The target was 2-iminobutanoate/2-iminopropanoate deaminase: MSSIIRKVISTTKAPAAIGPYSQAVQVDRTIYISGQVGLDPSSGQLVPGGVVEEAKQALKNLGEILKAAGCDFNNVVKTTVLLADMNDFGTVNEIYKTYFQGSLPARAAYQVAALPRGSRVEIEAIAVQGPFIKA

The starting design was a 75-residue minibinder: GFFELFREVYRLLDSPENRRLLFEYAELLGKFDPSMREAEMENLKQQVEQAEDEEAKRAVLRQMKNAVEAYLRSQ

Predicted structure:
């Protein structure tokens, strides 16, 4: 019986966590990544350009956290896509698919009453450090 | 408490610039209620402990200061 390794993952290349949470927490090989919105990591401000630019920035932020955890988008096994308006799903999906091209993660996507900072999209992910063996 | 966490972070910083950034950050946190400001100082401590050198600590301090400033402007 061995102890479970728990590690906080952080990087200055993704938005700082403001509040009682971490950018990501790793438990053994599994990385639980906080929902990412379209904030510029250096300014902390929401990027202009609406849902398109916010989705790109959110996925860029997610990518930086994955990199800090020794991972990339191929390590993501689950995403949750939160939308301010379900009518944006098609647009967000077109951007999302440019990042998740190989092994596709399981996904939930749904509309919420509000997102932080008036964001149009938030993307939460769970990743697992490889390597993977195909079953 | 907050002041003990502040002193702990101060001891982890070697450069005058980083210590100045810490004072500026703590001043911004004065606009938060006590439990939130303590949580933010704990967040800073955790990241400073993980930073490799004074340059990395400075990047953390600058980013967190910018993030709190942006948060406060959005209120």
């Amino acid at each position: 019986m061995s102890s479970i390794i728990r590690k906080v993952i952080s990087t200055t290349k993704a938005p700082a966590a403001i509040g009682p949470y971490s950018q990501a927490v790793q438990v053994d090989r599994t990385i639980y990544i906080s929902g990412q919105v379209g904030l510029d990591p250096s300014s902390g401000q929401l990027v202009p350009g609406g849902v398109v630019e916010e989705a790109k920035q959110a996925l860029k932020n997610l990518g930086e956290i994955l990199k800090a955890a020794g991972c990339d988008f191929n390590n993501v096994v689950k995403t949750t896509v939160l939308l301010a308006d379900m009518n944006d799903f098609g647009t967000v999906n077109e951007i999302y698919k440019t990042y998740f091209q190989g092994s596709l993660p399981a996904r939930a996507a749904y509309q919420v009453a509000a997102l932080p900072r008036g964001s149009r999209v938030e993307i939460e992910a769970i990743a697992v450090q490889g390597p993977f063996i195909k079953a | 408490g907050f002041f003990e966490l502040f002193r702990e972070v101060y001891r982890l910083l070697d450069s005058p610039e980083n210590r100045r950034l810490l004072f500026e950050y703590a001043e911004l946190l004065g606009k938060f209620d006590p439990s939130m400001r303590e949580a933010e100082m704990e967040n800073l401590k955790q990241q400073v402990e993980q930073a490799e050198d004074e340059e990395a600590k400075r990047a953390v301090l600058r980013q967190m200061k910018n993030a709190v400033e942006a948060y406060l402007r959005s209120q």

The site consisted mostly of target loops, from Ser10 to Tyr21 and from Pro41 to Gln45, with Arg117 nearby. The binder met it with helices 3 and 4. All structures and binding outcomes here were computed, and none was measured at the bench. Each mutant was made from the best design so far, which I call the parent sequence.

Glutamine 63 to asparagine was flagged as a predicted affinity loss. From binder helix 4, Gln63 had hydrogen bonded to the backbone of target Thr12, Ala14 and Pro41 while resting against Thr12 and Ala16. The mutant could not be placed reliably on the target. Asparagine has the same amide on a side chain one carbon shorter, so reach was the likely problem.

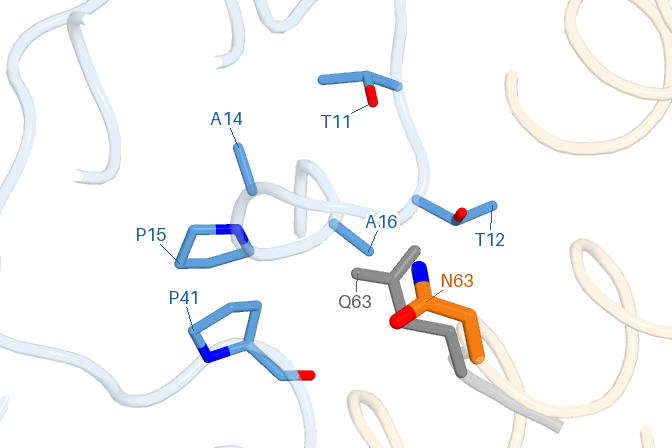
Glutamine 63 to asparagine is shown with the old side chain in gray, the new one in orange and target residues, including Thr12, Ala14 and Pro41, in blue. Here and below, any dashes link polar atoms that lie close in one sampled model; the text follows the consensus of the predictions, so the two can differ.

For tyrosine 71 to tryptophan, the computed verdict was detrimental. Tyr71, in binder helix 4, had leaned on target Ile18, and the mutant had no dependable bound arrangement. The larger ring system may not have fitted that space.

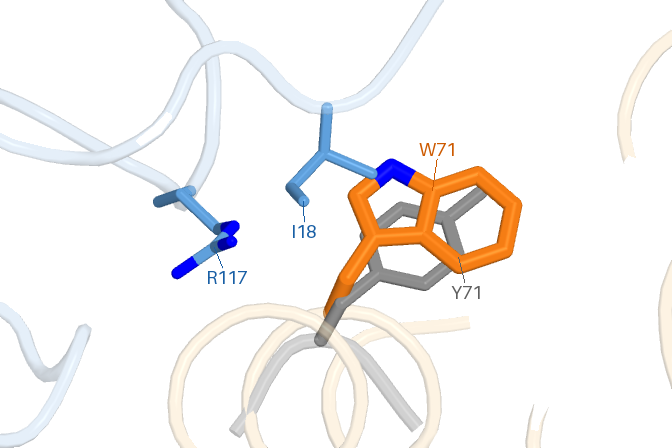
Tyrosine 71 to tryptophan is shown beside target Ile18 and Arg117.

With arginine 73 to glutamine, the binder's predicted engagement was preserved. Both side chains only grazed target Gln45 from helix 4, so the positive charge seemed to contribute little. The parent sequence was kept.

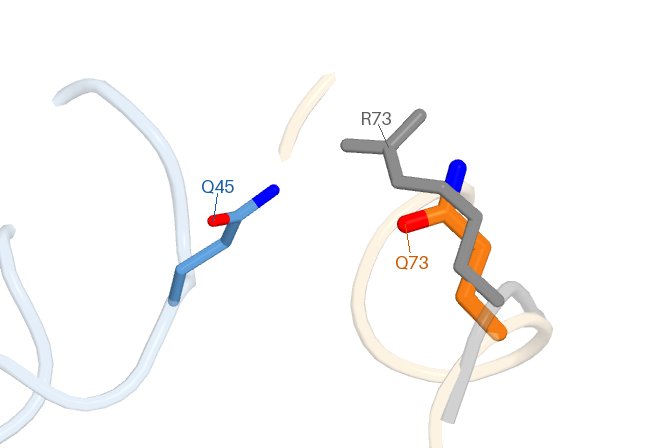
Arginine 73 to glutamine is shown near target Gln45.

Asparagine 43 to isoleucine was expected to lower affinity. Asn43, in binder helix 3, had hydrogen bonded to the backbone of target Gly19. An isoleucine side chain cannot do that, which may be why no convincing complex emerged.

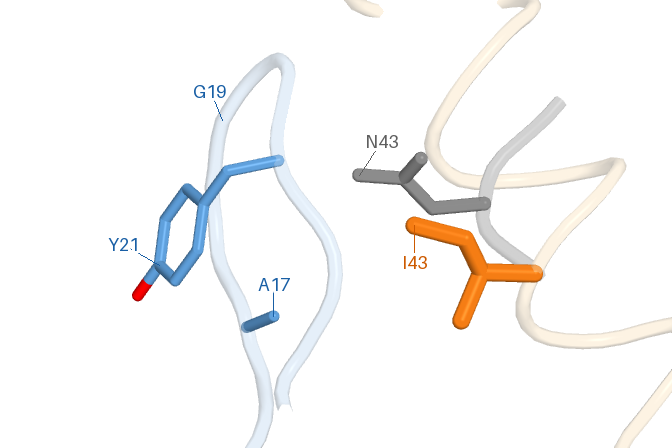
Asparagine 43 to isoleucine appears with target Ala17, Gly19 and Tyr21.

When alanine 70 to aspartate was applied, modelled binding weakened. Ala70, in binder helix 4, had sat against target Gly44, and the mutant's placement became uncertain. Glycine lets a helix approach closely, probably leaving little room for a carboxylate and the water it needs.

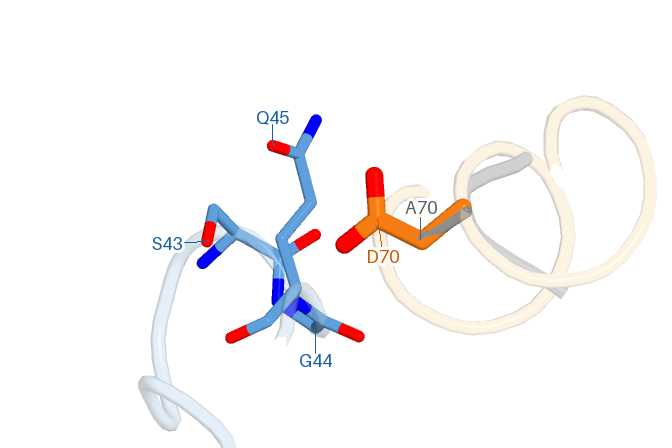
Alanine 70 to aspartate is laid onto the earlier design's pose, beside target Ser43, Gly44 and Gln45.

When glutamine 47 to methionine was introduced, predicted binding improved. Gln47, in binder helix 3, had only brushed target Ser10, whereas methionine settled against it. Binder Asn43 also gained a hydrogen bond to the backbone of target Ala17. A flexible, nonpolar side chain apparently seated the helix better along this loop. This mutant became the parent sequence.

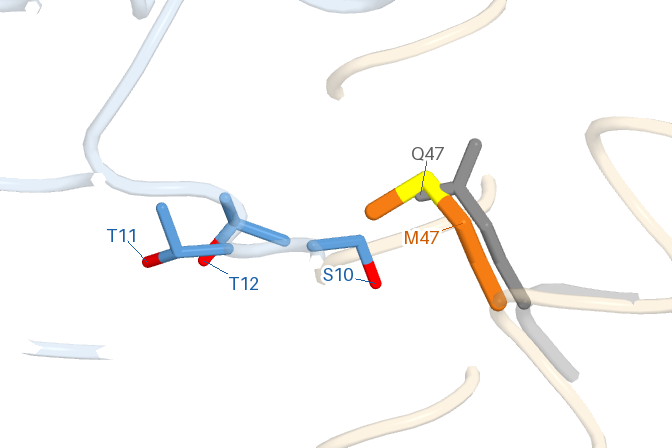
Glutamine 47 to methionine is shown with target Ser10, Thr11 and Thr12.

Asparagine 66 to isoleucine was flagged as making little difference to predicted affinity. This helix 4 position traded a hydrogen bond to the backbone of target Ser42 for packing against Ser43. The exchange seemed roughly even, and the mutation was not carried forward.

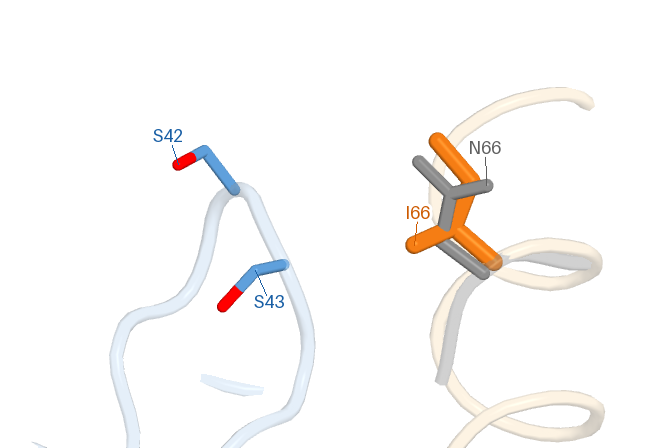
Asparagine 66 to isoleucine appears beside target Ser42 and Ser43.

The computed verdict on methionine 36 to aspartate was detrimental. Met36, in binder helix 3, had covered target Ile18 and Gly19, while aspartate made no lasting contact. A short, charged side chain was presumably a poor partner for that nonpolar patch.

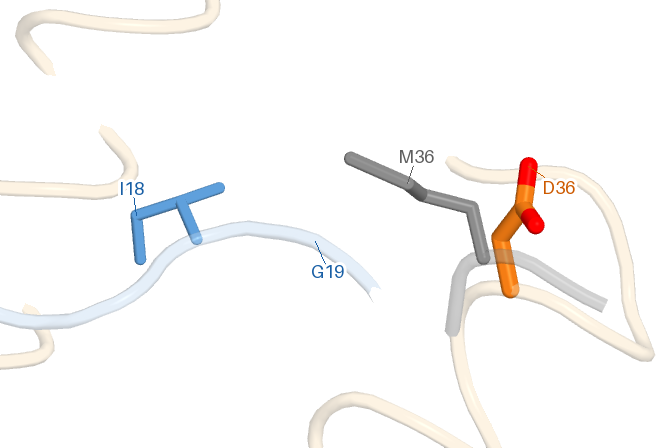
Methionine 36 to aspartate is shown with target Ile18 and Gly19.

When the Met47 parent sequence took on glutamine 63 to asparagine, predicted engagement was severely impaired. Binder Gln63 had still been linking the backbone of target Thr12 and Ala14 to that of Pro41, and the shorter amide again left the binder without a reliable placement.

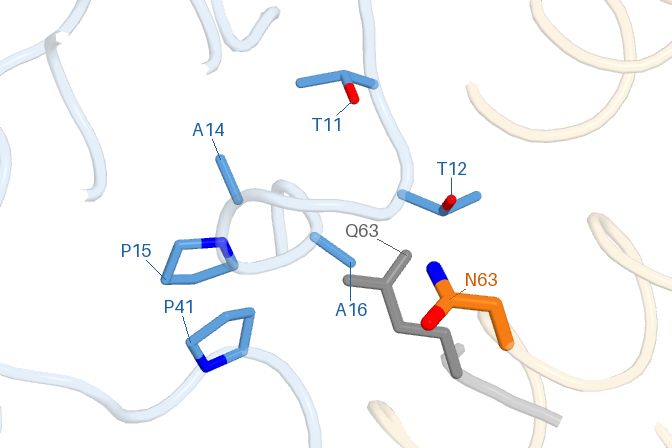
Glutamine 63 to asparagine appears among target Thr12, Ala14 and Pro41.

Glutamine 63 to phenylalanine was expected to lower affinity sharply. The ring could supply none of glutamine's hydrogen bonds to the target backbone, and no trustworthy complex was obtained. Taken with the asparagine result, this suggested that the position needed both polar groups and the length to deliver them.

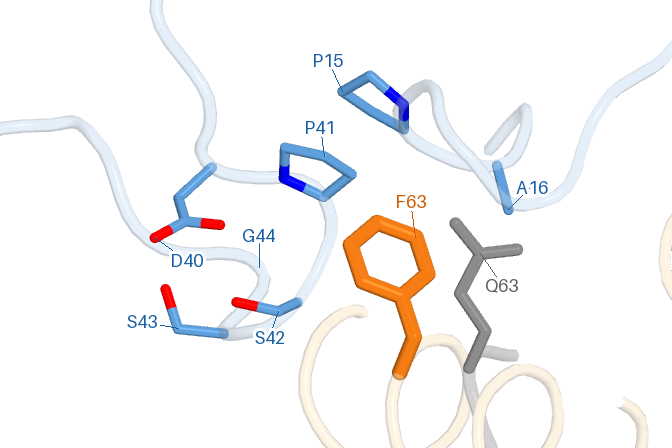
Glutamine 63 to phenylalanine is shown near target Pro15, Ala16, Pro41 and Ser42.

When glutamate 40 to serine and methionine 64 to tyrosine were applied together, modelled binding strengthened greatly. In binder helix 3, Ser40 kept glutamate's hydrogen bond to the backbone of target Gly19 but gave up its packing against Ile18. In helix 4, Met64 had hardly reached target Ala16 and Ala17, whereas Tyr64 lay against Ala16 and Ile18.

The surrounding contacts shifted too. Binder Phe32 and Val68 gained contact with target Ile18, and binder Asn43 bonded to the backbone of target Tyr21. Binder Tyr71 left Ile18, and binder Gln50 lost a bond to the backbone of target Val8. The new ring may have filled a gap while serine made room, but neither mutation was tested alone. Both entered the parent sequence.

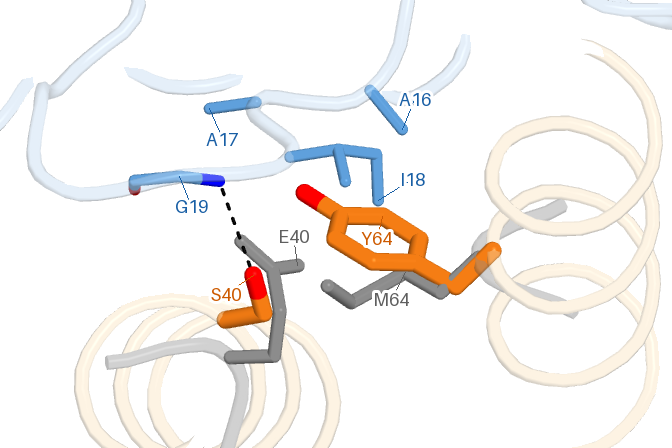
Glutamate 40 to serine and methionine 64 to tyrosine are shown with target Ala16, Ala17, Ile18 and Gly19.

With tyrosine 25 to arginine and alanine 70 to serine introduced, predicted binding declined. In binder helix 2, Arg25 lost tyrosine's faint contact with target Ile18. Ser70 stayed against target Gly44 and added hydrogen bonds to its backbone and to target Arg117, and binder Tyr71 returned to Ile18. However, binder Met47 came away from target Ser10 and Thr11, as did binder Gln63 from target Ala16. The lost packing may have outweighed the new bonds.

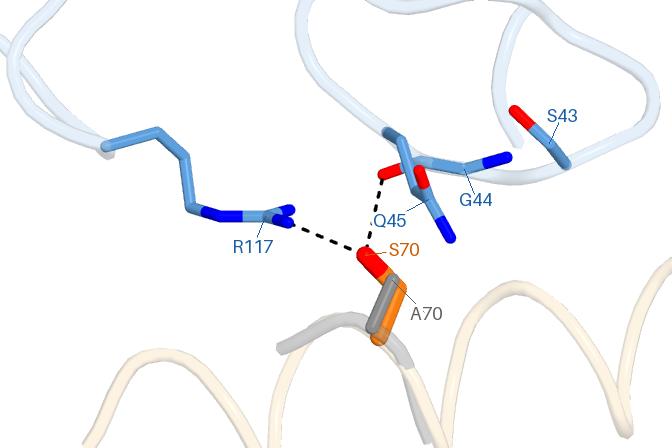
Alanine 70 to serine appears with target Gly44 and Arg117.

Alanine 67 to glutamate with arginine 73 to glycine was flagged as a predicted affinity loss. Both sat in binder helix 4. Glu67 kept alanine's contact with target Ile18, added Ala16 and formed a salt bridge with Arg117, while Gly73 lost only a glancing touch on target Gln45. These contacts did not explain the decline. Partly burying a charge or loosening the helix with glycine could have contributed.

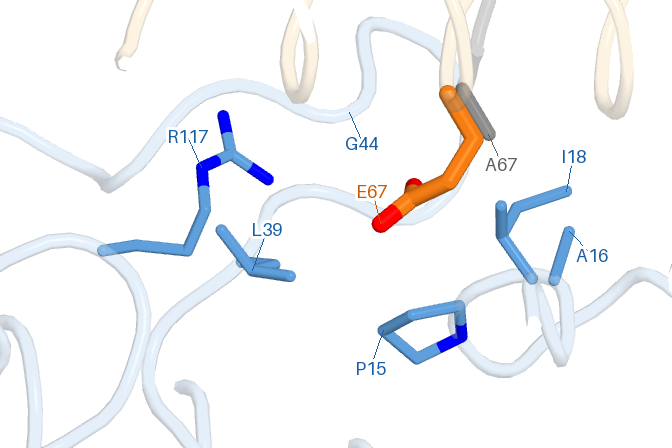
Alanine 67 to glutamate is shown among target Ala16, Ile18 and Arg117.

For glutamine 63 to asparagine in the parent sequence carrying Ser40 and Tyr64, the computed verdict was strongly detrimental. Asn63 still touched target Thr12 and bonded to the backbone of Pro41, but the bonds to Thr12 and Ala14 were gone. Binder Asn66 also left target Ser43, though binder Tyr71 regained target Ile18. The shorter side chain seemed unable to bond to both loops at once.

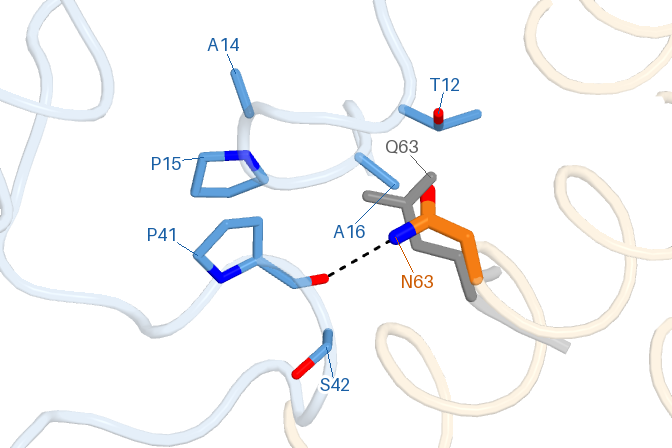
Glutamine 63 to asparagine is shown beside target Thr12, Ala14 and Pro41.

When the binder took on tyrosine 64 to proline and alanine 70 to arginine, predicted engagement was badly impaired. Tyr64 had covered target Ala16 and Ile18, and Ala70 had met target Gly44, but the mutant found no credible docking position. Proline probably disturbed helix 4 besides removing the ring, and arginine may have crowded the loop. Their effects could not be separated.

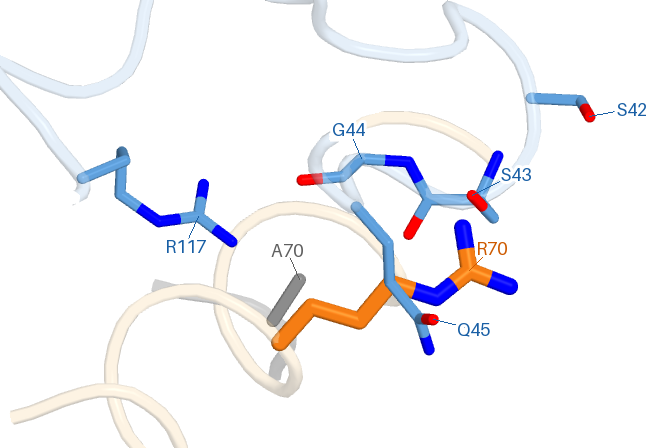
Alanine 70 to arginine is laid onto the earlier design's pose, near target Gly44, Gln45 and Arg117.

Methionine 47 to isoleucine with alanine 70 to serine was expected to lower affinity. Like methionine, Ile47 lay along target Ser10, Thr11 and Thr12. Ser70 again added hydrogen bonds to target Gly44 and Arg117, while binder Met36 lost contact with target Ile18. The contacts offered no clear cause, although both mutants containing Ser70 had now fallen behind despite their extra hydrogen bonds.

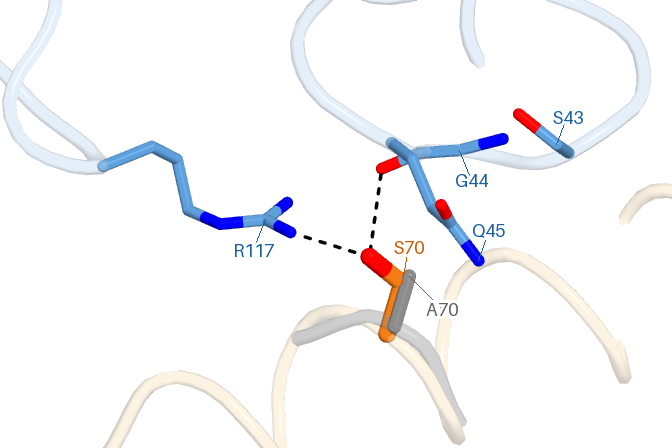
Alanine 70 to serine is shown with target Ser43, Gly44, Gln45 and Arg117.

When tyrosine 64 to phenylalanine was applied, modelled binding strengthened. The ring stayed against target Ala16 and Ile18. Binder Ser40 and Tyr71 gained packing against Ile18, and binder Ala39 against target Gly19, while binder Met36 lost both. Only a hydroxyl had been removed, which suggested that this nonpolar patch suited a plain ring with no polar group to bury. This mutant became the parent sequence.

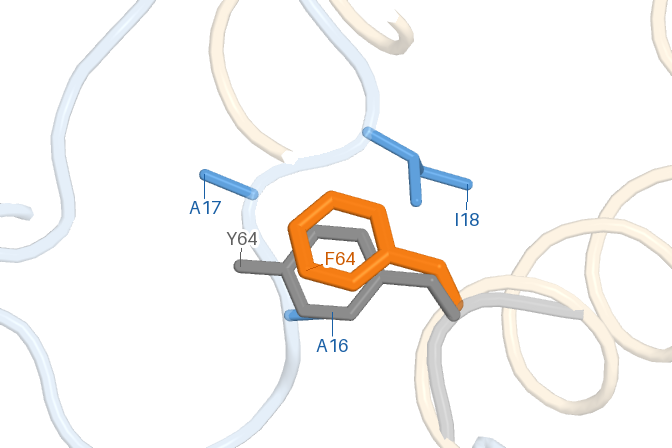
Tyrosine 64 to phenylalanine appears beside target Ala16, Ala17 and Ile18.

When glutamine 63 to asparagine was introduced into the Phe64 parent sequence, predicted binding declined. Asn63 kept the hydrogen bond to the backbone of target Thr12 but lost those to Ala14 and Pro41, along with glutamine's packing. Binder Ser40 also slipped off target Ile18. Once more, asparagine appeared too short to span the loops.

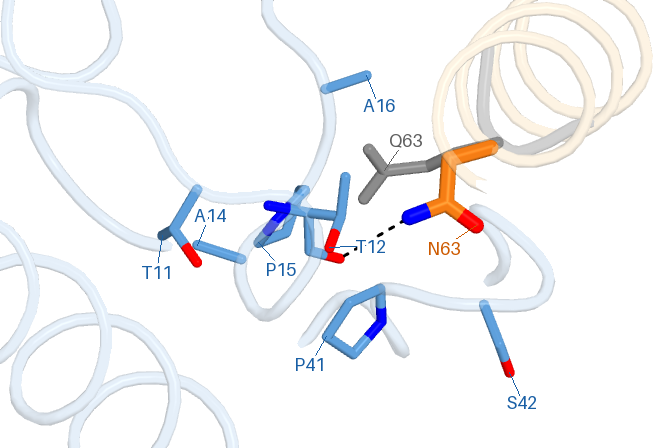
Glutamine 63 to asparagine appears with target Thr12, Ala14, Ala16 and Pro41.

Valine 68 to tryptophan was flagged as a predicted affinity loss. Both side chains reached target Ile18 from helix 4, so the added bulk found no new partner, and binder Ala39 lost contact with target Gly19. The large ring may have nudged helix 3 away from the loop.

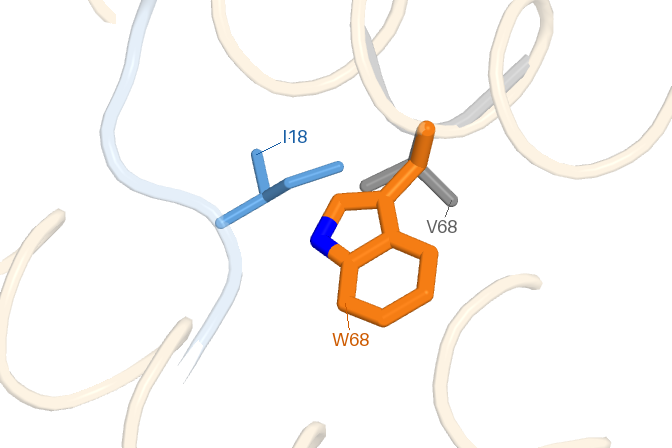
Valine 68 to tryptophan is shown against target Ile18.

The best design overall was this one: GFFELFREVYRLLDSPENRRLLFEYAELLGKFDPSMREASMENLKQMVEQAEDEEAKRAVLRQFKNAVEAYLRSQ

It differed from the start by glutamate 40 to serine, glutamine 47 to methionine and methionine 64 to phenylalanine, reached by way of tyrosine. Its predicted binding was far better than that of the starting design, and its interface was modelled with confidence.

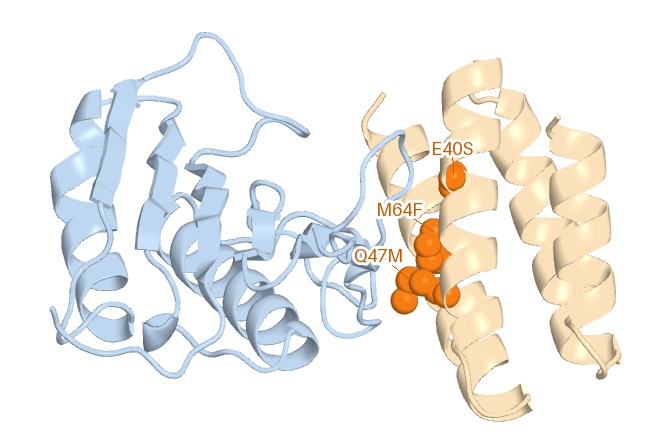
The whole final complex is shown with the target in pale blue, the binder in pale orange and the side chains that differ from the start as orange spheres.

Overall, the predictions favored a binder that hydrogen bonded to the target's exposed loop backbone and surrounded target Ile18 with nonpolar side chains. Binder position 63 called for glutamine, which bridged target Thr12, Ala14 and Pro41 and beat asparagine in every background tried. Binder position 43 favored asparagine, bonded in the end to the backbone of target Ala17, Gly19 and Tyr21. For packing, the preferred binder residues were phenylalanine at 64, over target Ala16 and Ile18, and methionine at 47, along target Ser10 to Thr12. Binder Ser40, Ala67, Val68 and Tyr71 completed the enclosure of Ile18, while the small binder residues Ala39 and Ala70 sat against target Gly19 and Gly44, respectively.

The predictions disfavored nonpolar replacements at binder positions 43 and 63, tryptophan at 68 or 71, and aspartate at 36 or 70. Mutants that put proline or glycine into helix 4, or added polar contacts to target Arg117 from binder position 67 or 70, also fared worse, though each carried a second mutation. Binder positions 66 and 73 were more forgiving, accepting isoleucine and glutamine, respectively, with little predicted change.